Q: The target is superoxide dismutase from Bacteroidales, possibly just one domain of it.

Target sequence: MKFLATEQEIARADWTNKQSVLEAEARLVYTLYSEGTIREIYFTEEHDAILILETQSKEECLQILSTFPLVRGKLIRFDVKELLPYTGFQRLFKDHSTED

Starting binder: GDDEEEEDEEEAERRRRRRRRRRWSKERRRRPLLIAMMFLYRRYKKAIEKQEEQGGMSPEQREKMWSQMMEMMERLIEELLDNQ

Predicted starting complex, target first:
């Protein structure tokens, strides 16, 4: 199953002295990307992360994201939506003789 | 003679095969490492911007944070690419 995780800002989050938290998150991202759990990564102009993840369930996706050091530290949160496949081309190959 | 040519070709083939395997393995690890480095860079940039909004940073404080990031990048490269 594919999920879109969008970084969201937390009001009044304290970003001072977070060097070890930032390093820990980079190490986690390395691992998750190497394993294929994170498929794609983008950043907005505001430096918010956009992740495409492949997991077996939404619960697994949320569990993985909850372990992110910046999430545990309450500096960010993720908004998560399941991504469904585009099925428009499948309709083009549908047998019209059976469709009344 | 002919035996020497045949052994040299087989040995060269084994060397080419080993080089391809090492190169392919390193290339597979480089992309996740580059992704992690880009992630770390963006996170430092965001942390600096948040601190500037909250009270500003001296040029010395900003330089110190960038130096810390560069040091972390060097450590991550050594640990994740060269020591595996």
């Amino acid at each position: 199953m594919k999920f879109l995780a969008t970084e969201q800002e937390i009001a009044r989050a304290d970003w001072t002295n977070k060097q070890s938290v930032l390093e820990a998150e980079a190490r986690l991202v390395y691992t998750l990307y190497s394993e294929g759990t994170i498929r794609e990564i983008y950043f907005t102009e505001e430096h918010d992360a956009i992740l495409i993840l492949e997991t077996q369930s939404k619960e697994e996706c949320l569990q993985i994201l909850s372990t992110f050091p910046l999430v545990r530290g309450k500096l960010i949160r993720f908004d998560v939506k399941e991504l469904l496949p585009y099925t428009g081309f499948q309709r083009l190959f549908k047998d019209h003789s059976t469709e009344d | 003679g002919d035996d020497e040519e045949e052994e040299d070709e087989e040995e060269a083939e084994r060397r080419r095969r080993r080089r391809r395997r090492r190169r392919w393995s390193k290339e597979r690890r480089r992309r996740p490492l580059l992704i992690a480095m880009m992630f770390l860079y963006r996170r430092y940039k965001k942390a600096i911007e948040k601190q500037e909004e909250q009270g500003g940073m001296s040029p010395e404080q900003r330089e110190k944070m960038w130096s810390q990031m560069m040091e972390m990048m060097e450590r991550l490269i050594e640990e994740l690419l060269d020591n595996q």

A: All the structures and binding effects discussed here are predicted by computation, not measured.

Q: The first step mutates the binder from K to V at position 46 and M to H at position 72. What happens?

A: Predicted affinity decreases. In the binder's first helix, K46 forms salt bridges with target E7 and D48 and rests against W15 and H47; short, uncharged valine keeps only H47. In the second helix, M72 lies against target Q19 and E23, which histidine hardly reaches. Either loss could be responsible, and the starting design remains the current lead.

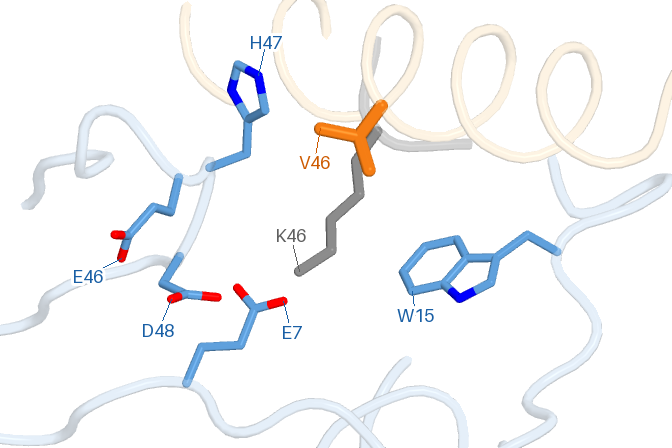
K to V at position 46 near target E7, W15, H47 and D48, with the old side chain gray, the new one orange and target residues blue. Each close-up shows one of several predicted models, with close polar atoms joined by dashes; some don't hold up in repeat predictions, and the text doesn't count them.

Q: What about I to F at position 35 with F to L at position 39?

A: Predicted affinity decreases sharply, and no reliable bound structure emerges. Both sit in the first helix, where I35 touches target Y33 and I41, and F39 spreads across E25, V29, I41, F43 and A49. Leucine may underfill that largely hydrophobic patch, or the new ring at 35 may crowd its neighbors.

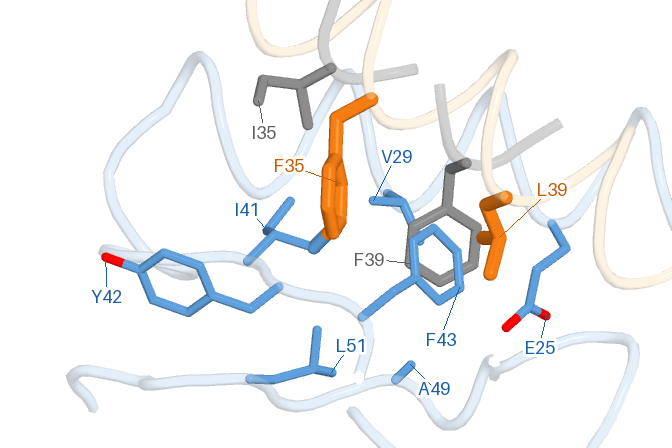
F to L at position 39 and I to F at position 35, near target V29, I41 and F43.

Q: Next come R to T at position 31 and L to R at position 40.

A: There is a large decrease in predicted affinity, with the binder's placement left uncertain. In the current lead's first helix, R31 hydrogen-bonds to target Y33, and L40 nestles against L22 and A26. Threonine may fall short of Y33, while arginine would bring a charge into a nonpolar spot.

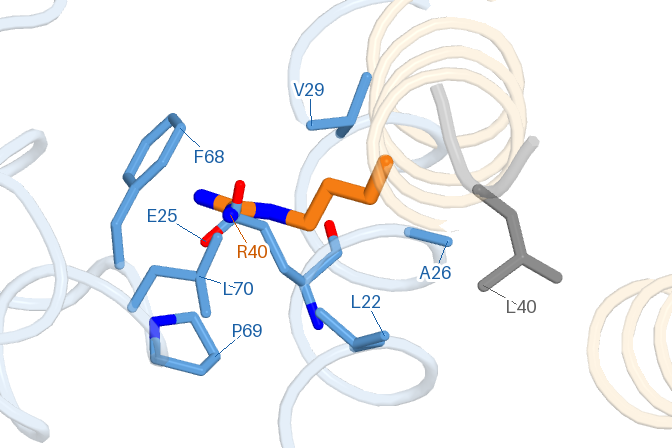
L to R at position 40 near target L22, A26 and V29, with the variant overlaid on the earlier design's pose.

Q: And R to E at position 43 with E to R at position 79?

A: Predicted affinity decreases steeply, and the model cannot settle on a complex. R43, in the first helix, pairs with target E7 and E25; E79, in the second, pairs with target R27. Both reversals would put like charges together, a plausible cause.

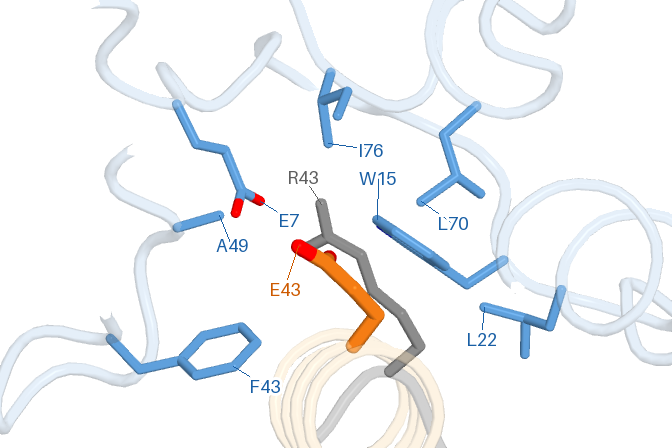
R to E at position 43, near target E7, L22 and L70.

Q: How do L to W at position 40 and Q to D at position 54 fare?

A: They bring a large decrease in predicted affinity and no trustworthy structure. Tryptophan may be too bulky for leucine's place against target L22 and A26. Further along the first helix, Q54 hydrogen-bonds to the backbone of target A13, a bond the shorter aspartate might not sustain.

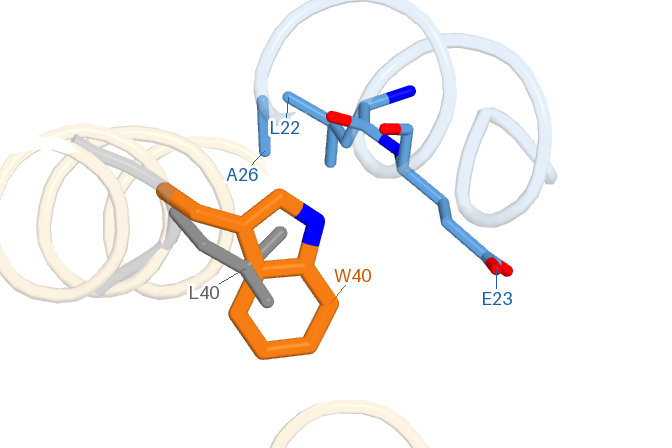
L to W at position 40, near target L22, E23 and A26.

Q: Suppose we take I to R at position 35 and M to A at position 72.

A: Predicted affinity decreases greatly. Arginine keeps isoleucine's contact with target Y33 but loses hydrophobic I41, and alanine keeps E23 but loses Q19. Binder F39 also comes away from target A49. Thinner packing on both helices may explain the result.

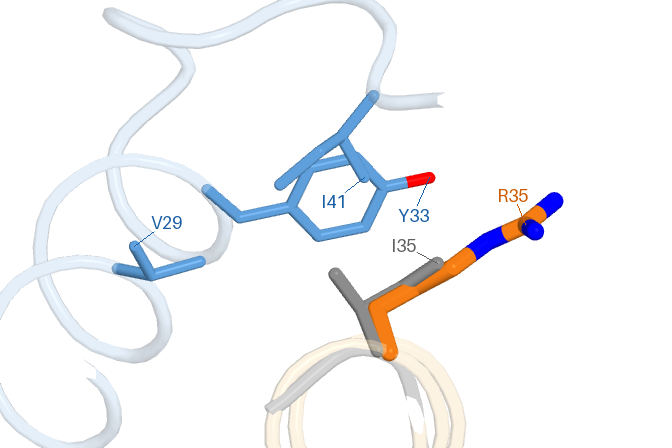
I to R at position 35, near target V29, Y33 and I41.

Q: What follows from E to Q at position 49 and E to D at position 79?

A: Predicted affinity increases, and this becomes the current lead, carrying both mutations forward. D79 preserves the salt bridge to target R27 and now also packs against it. In the first helix, Q49 gives up glutamate's hydrogen bond to target H47, only grazing it and E46. A snugger charge pair could help, as could removing a negative charge near target E46, but neither mutation is tested alone.

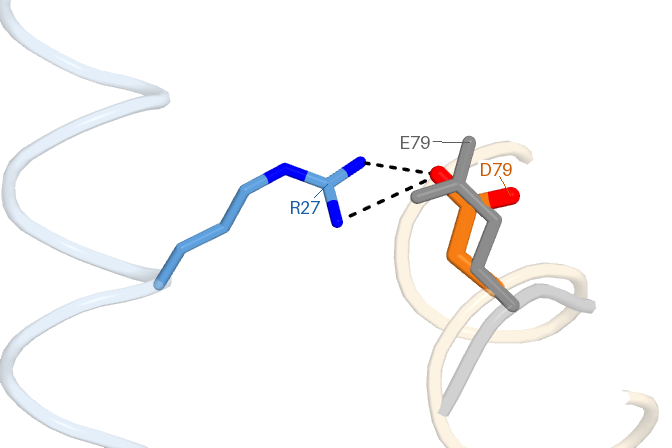
E to D at position 79, beside target R27.

Q: Now Y to F at position 44 and D to Y at position 79?

A: The pair decreases predicted affinity. F44, in the first helix, touches target Q19 and L22 just as tyrosine does. Y79, however, abandons R27 and only brushes target Y30, from which binder L33 separates. The missing salt bridge is the likelier cause.

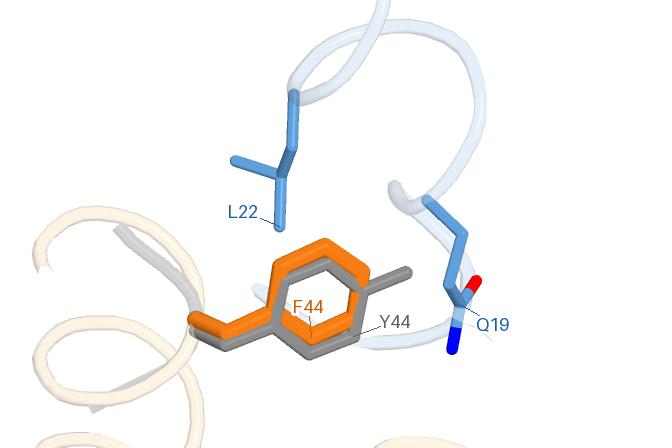
Y to F at position 44, beside target Q19 and L22.

Q: What do P to R at position 32 and Q to N at position 68 do?

A: Predicted affinity decreases markedly. Arginine retains proline's contacts with target Y30, Y33 and S34, but nearby binder residues R31, I35 and F39 each lose some packing. In the second helix, the shorter N68 still touches target Q19 without glutamine's hydrogen bond. That loss or a shifted first helix may be to blame.

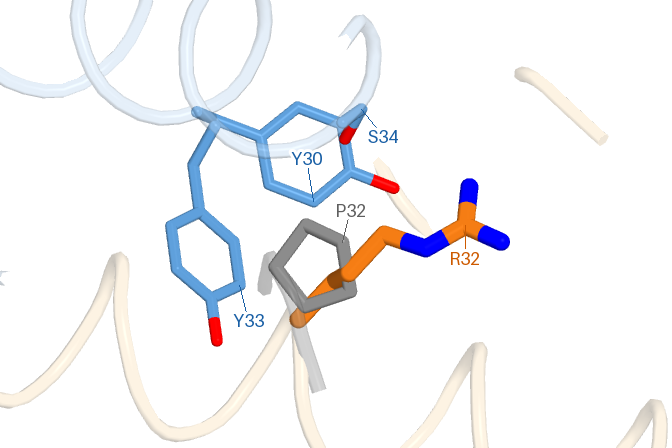
P to R at position 32, near target Y30, Y33 and S34.

Q: Consider A to I at position 47 with L to D at position 76.

A: A large decrease in predicted affinity follows, with no dependable docking. A47, in the first helix, lies just within reach of target W15 and L22, and may lack room for a branched side chain. L76, in the second, leans on target R27. Aspartate might seem a partner for that arginine, but it removes nonpolar surface and brings negative charge near target E23.

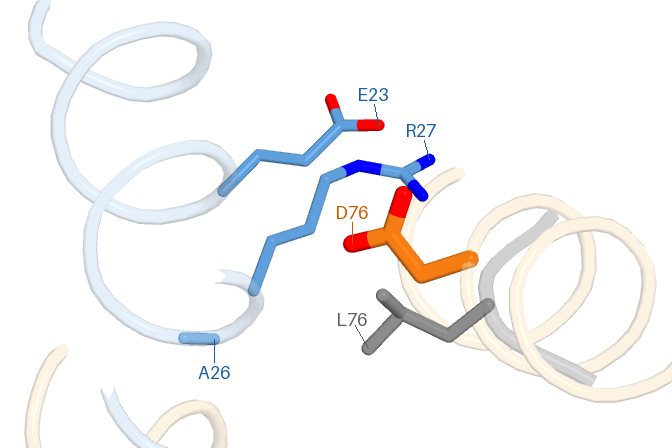
L to D at position 76, near target E23, A26 and R27.

Q: And Q to Y at position 49 with L to E at position 76?

A: Again predicted affinity decreases heavily, and the binding mode is unresolved. Q49 only skims target E46 and H47, so its contacts say little about tyrosine's effect. Both acids at 76 now accompany large decreases, suggesting that leucine's packing against target R27 matters, though each comes with another mutation.

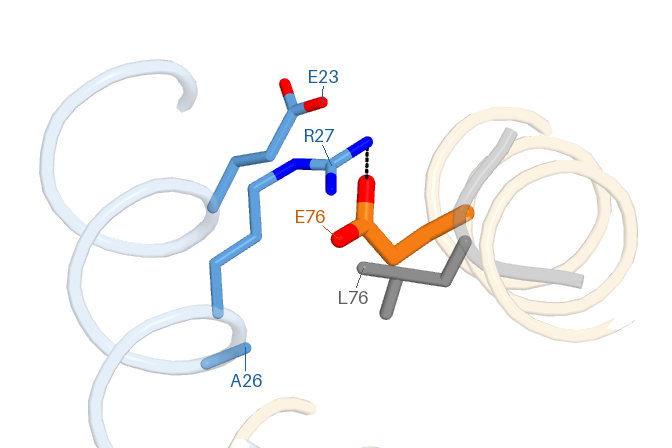
L to E at position 76, near target E23, A26 and R27.

Q: Where do R to L at position 29 and R to H at position 43 lead?

A: To a large decrease in predicted affinity. R29, in the first helix, scarcely meets target Y30, and leucine makes no lasting contact. H43 hydrogen-bonds to target E7 and packs among W15, L22 and L70, but arginine's salt bridges to E7 and E25 are gone. A mostly neutral ring probably serves this acidic site less well.

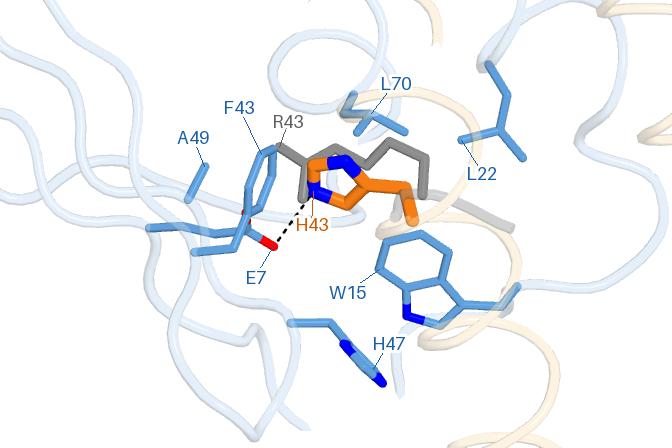
R to H at position 43, near target E7, W15, L22 and L70.

Q: What about I to Y at position 35 and R to Y at position 43?

A: Predicted affinity decreases drastically, leaving no credible complex to inspect. Tyrosine at 43 cannot supply the positive charge facing target E7 and E25, which fits the glutamate and histidine results. At 35, another large side chain may fit poorly beside target Y33 and I41.

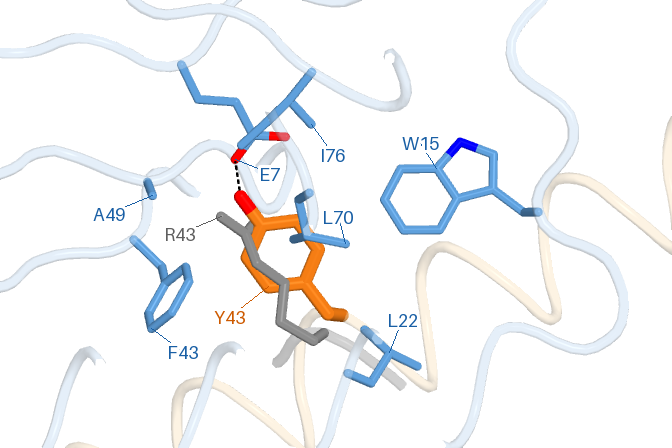
R to Y at position 43, near target E7, W15, L22 and L70.

Q: The next step has K to L at position 45 and K to Y at position 50.

A: The decrease in predicted affinity is large. Both lie in the first helix, where L45 keeps lysine's contact with target H47. Y50 stays against target W15 but trades the salt bridge to target E9 for a hydrogen bond to the A13 backbone. Binder K46 picks up E9, yet F39 slips off target I41 and A49. Lost positive charge and looser packing may both contribute.

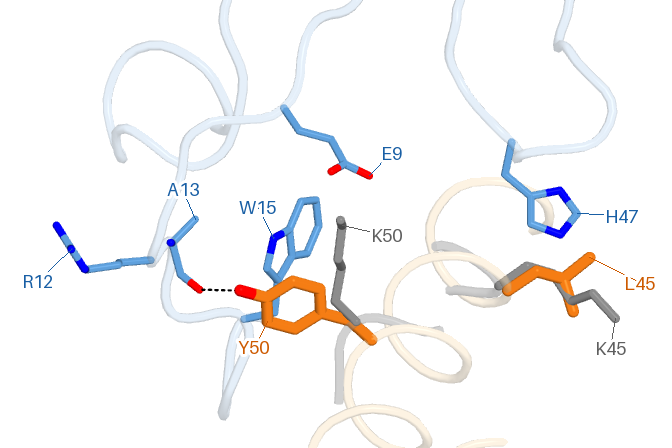
K to Y at position 50 and K to L at position 45, near target E9, A13, W15 and H47.

Q: How about E to L at position 9 and F to Y at position 39?

A: This pair increases predicted affinity, and both mutations join the current lead. Y39 keeps the ring's packing on target E25, V29, I41 and F43, though not A49, and adds a hydrogen bond to E25. Binder R43 releases E25 and L22 and hydrogen-bonds to the backbone of target H47. Binder position 9 has no stable target contact before or after, so tyrosine's hydroxyl is the more plausible explanation, although its effect is not isolated.

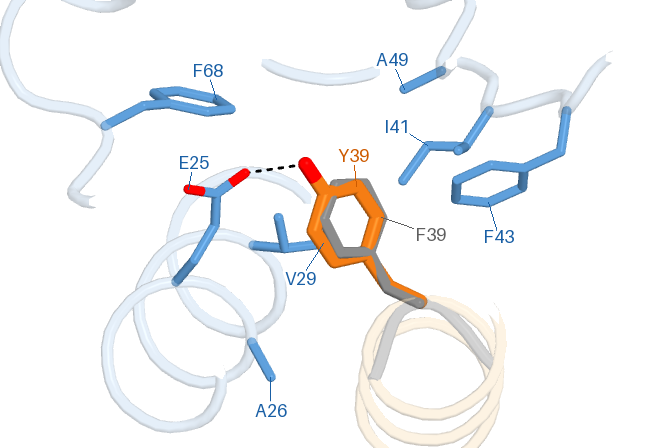
F to Y at position 39, near target E25, V29, I41 and F43.

Q: Then P to M at position 32 and Q to L at position 68?

A: Predicted affinity decreases substantially. M32 still touches target Y30, Y33 and S34, but binder R31 and L33 lose packing there. L68 touches target Q19 but cannot hydrogen-bond to it. Contacts gained elsewhere apparently do not compensate. Because 32 and 68 again change together, their roles remain entangled.

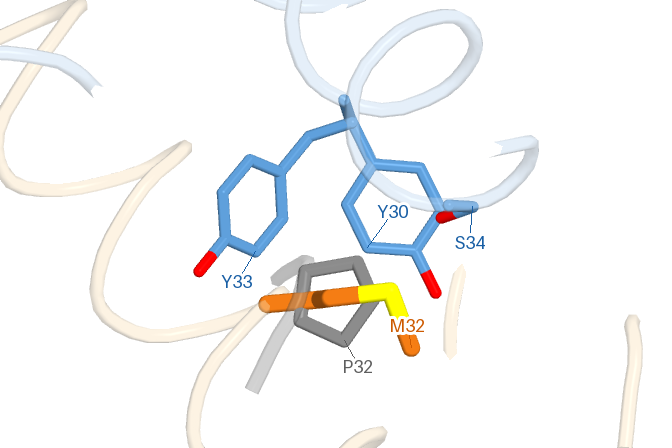
P to M at position 32, near target Y30, Y33 and S34.

Q: What comes of R to T at position 29 and D to H at position 79?

A: A decrease in predicted affinity. T29 only grazes target Y30, as arginine does. H79 loses aspartate's salt bridge and packing with target R27, and merely brushes Y30. As with arginine and tyrosine there, the result suggests that 79 needs an acid.

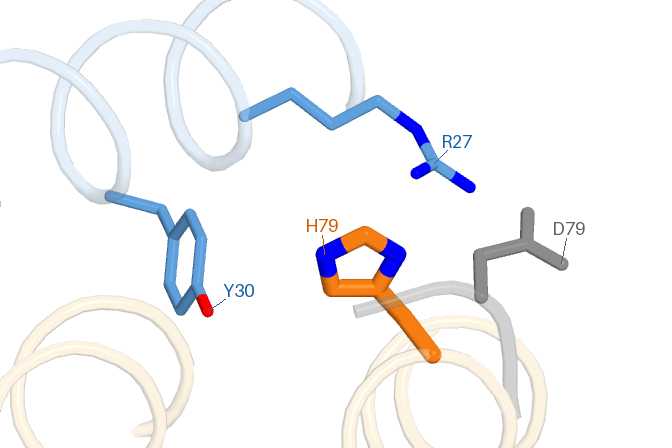
D to H at position 79, near target R27 and Y30.

Q: And A to V at position 36 with K to Y at position 50?

A: Predicted affinity decreases by a wide margin. In the first helix, V36 extends alanine's contact with target Y30 to A26 and V29, but binder R31 and L33 lose packing, perhaps because valine props the helix away. Y50 hydrogen-bonds to target E7 and rests on E9 and W15, again without lysine's salt bridge. Neither mutation is kept.

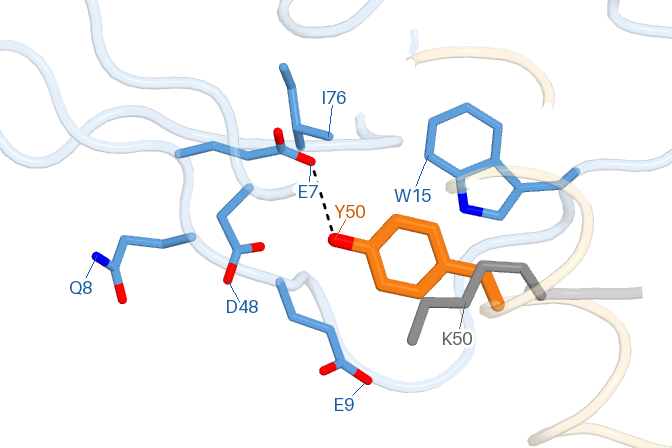
K to Y at position 50, near target E7, E9 and W15.

Q: Which design is best overall?

A: The one combining E to L at position 9, F to Y at position 39, E to Q at position 49 and E to D at position 79. Its predicted affinity shows a large increase over the start, and its interface is modelled with confidence.

Final binder: GDDEEEEDLEEAERRRRRRRRRRWSKERRRRPLLIAMMYLYRRYKKAIQKQEEQGGMSPEQREKMWSQMMEMMERLIEDLLDNQ

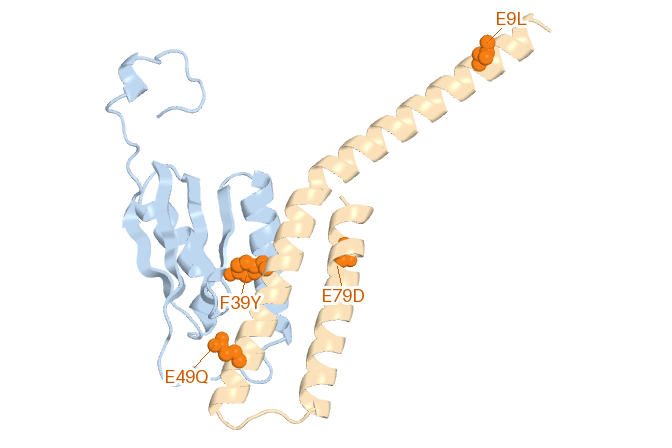
The whole final complex, with the target pale blue, the binder pale orange and side chains that differ from the start as orange spheres.

Q: What does this target want from a binder?

A: Every mutation comes paired, so single-position lessons are inferences. The predictions favor an aromatic anchor at binder position 39, preferably tyrosine, covering target V29, I41 and F43 and hydrogen-bonding to E25. Around it they favor closely fitting nonpolar residues: binder P32, I35 and A36 by target Y30 and Y33, L40 against L22 and A26, and M72 and L76 along Q19, E23 and R27.

They also favor complementary charges, with binder R43, K46 and K50 facing target E7, D48 and E9, and an acid at 79, preferably aspartate, facing R27. Binder Q68 supplies a hydrogen bond to target Q19, and neutral glutamine appears to suit position 49.

The changes to avoid are neutralizing or reversing those charges, adding bulk at 35, 36, 40 or 47, and putting a charge in place of leucine at 40 or 76.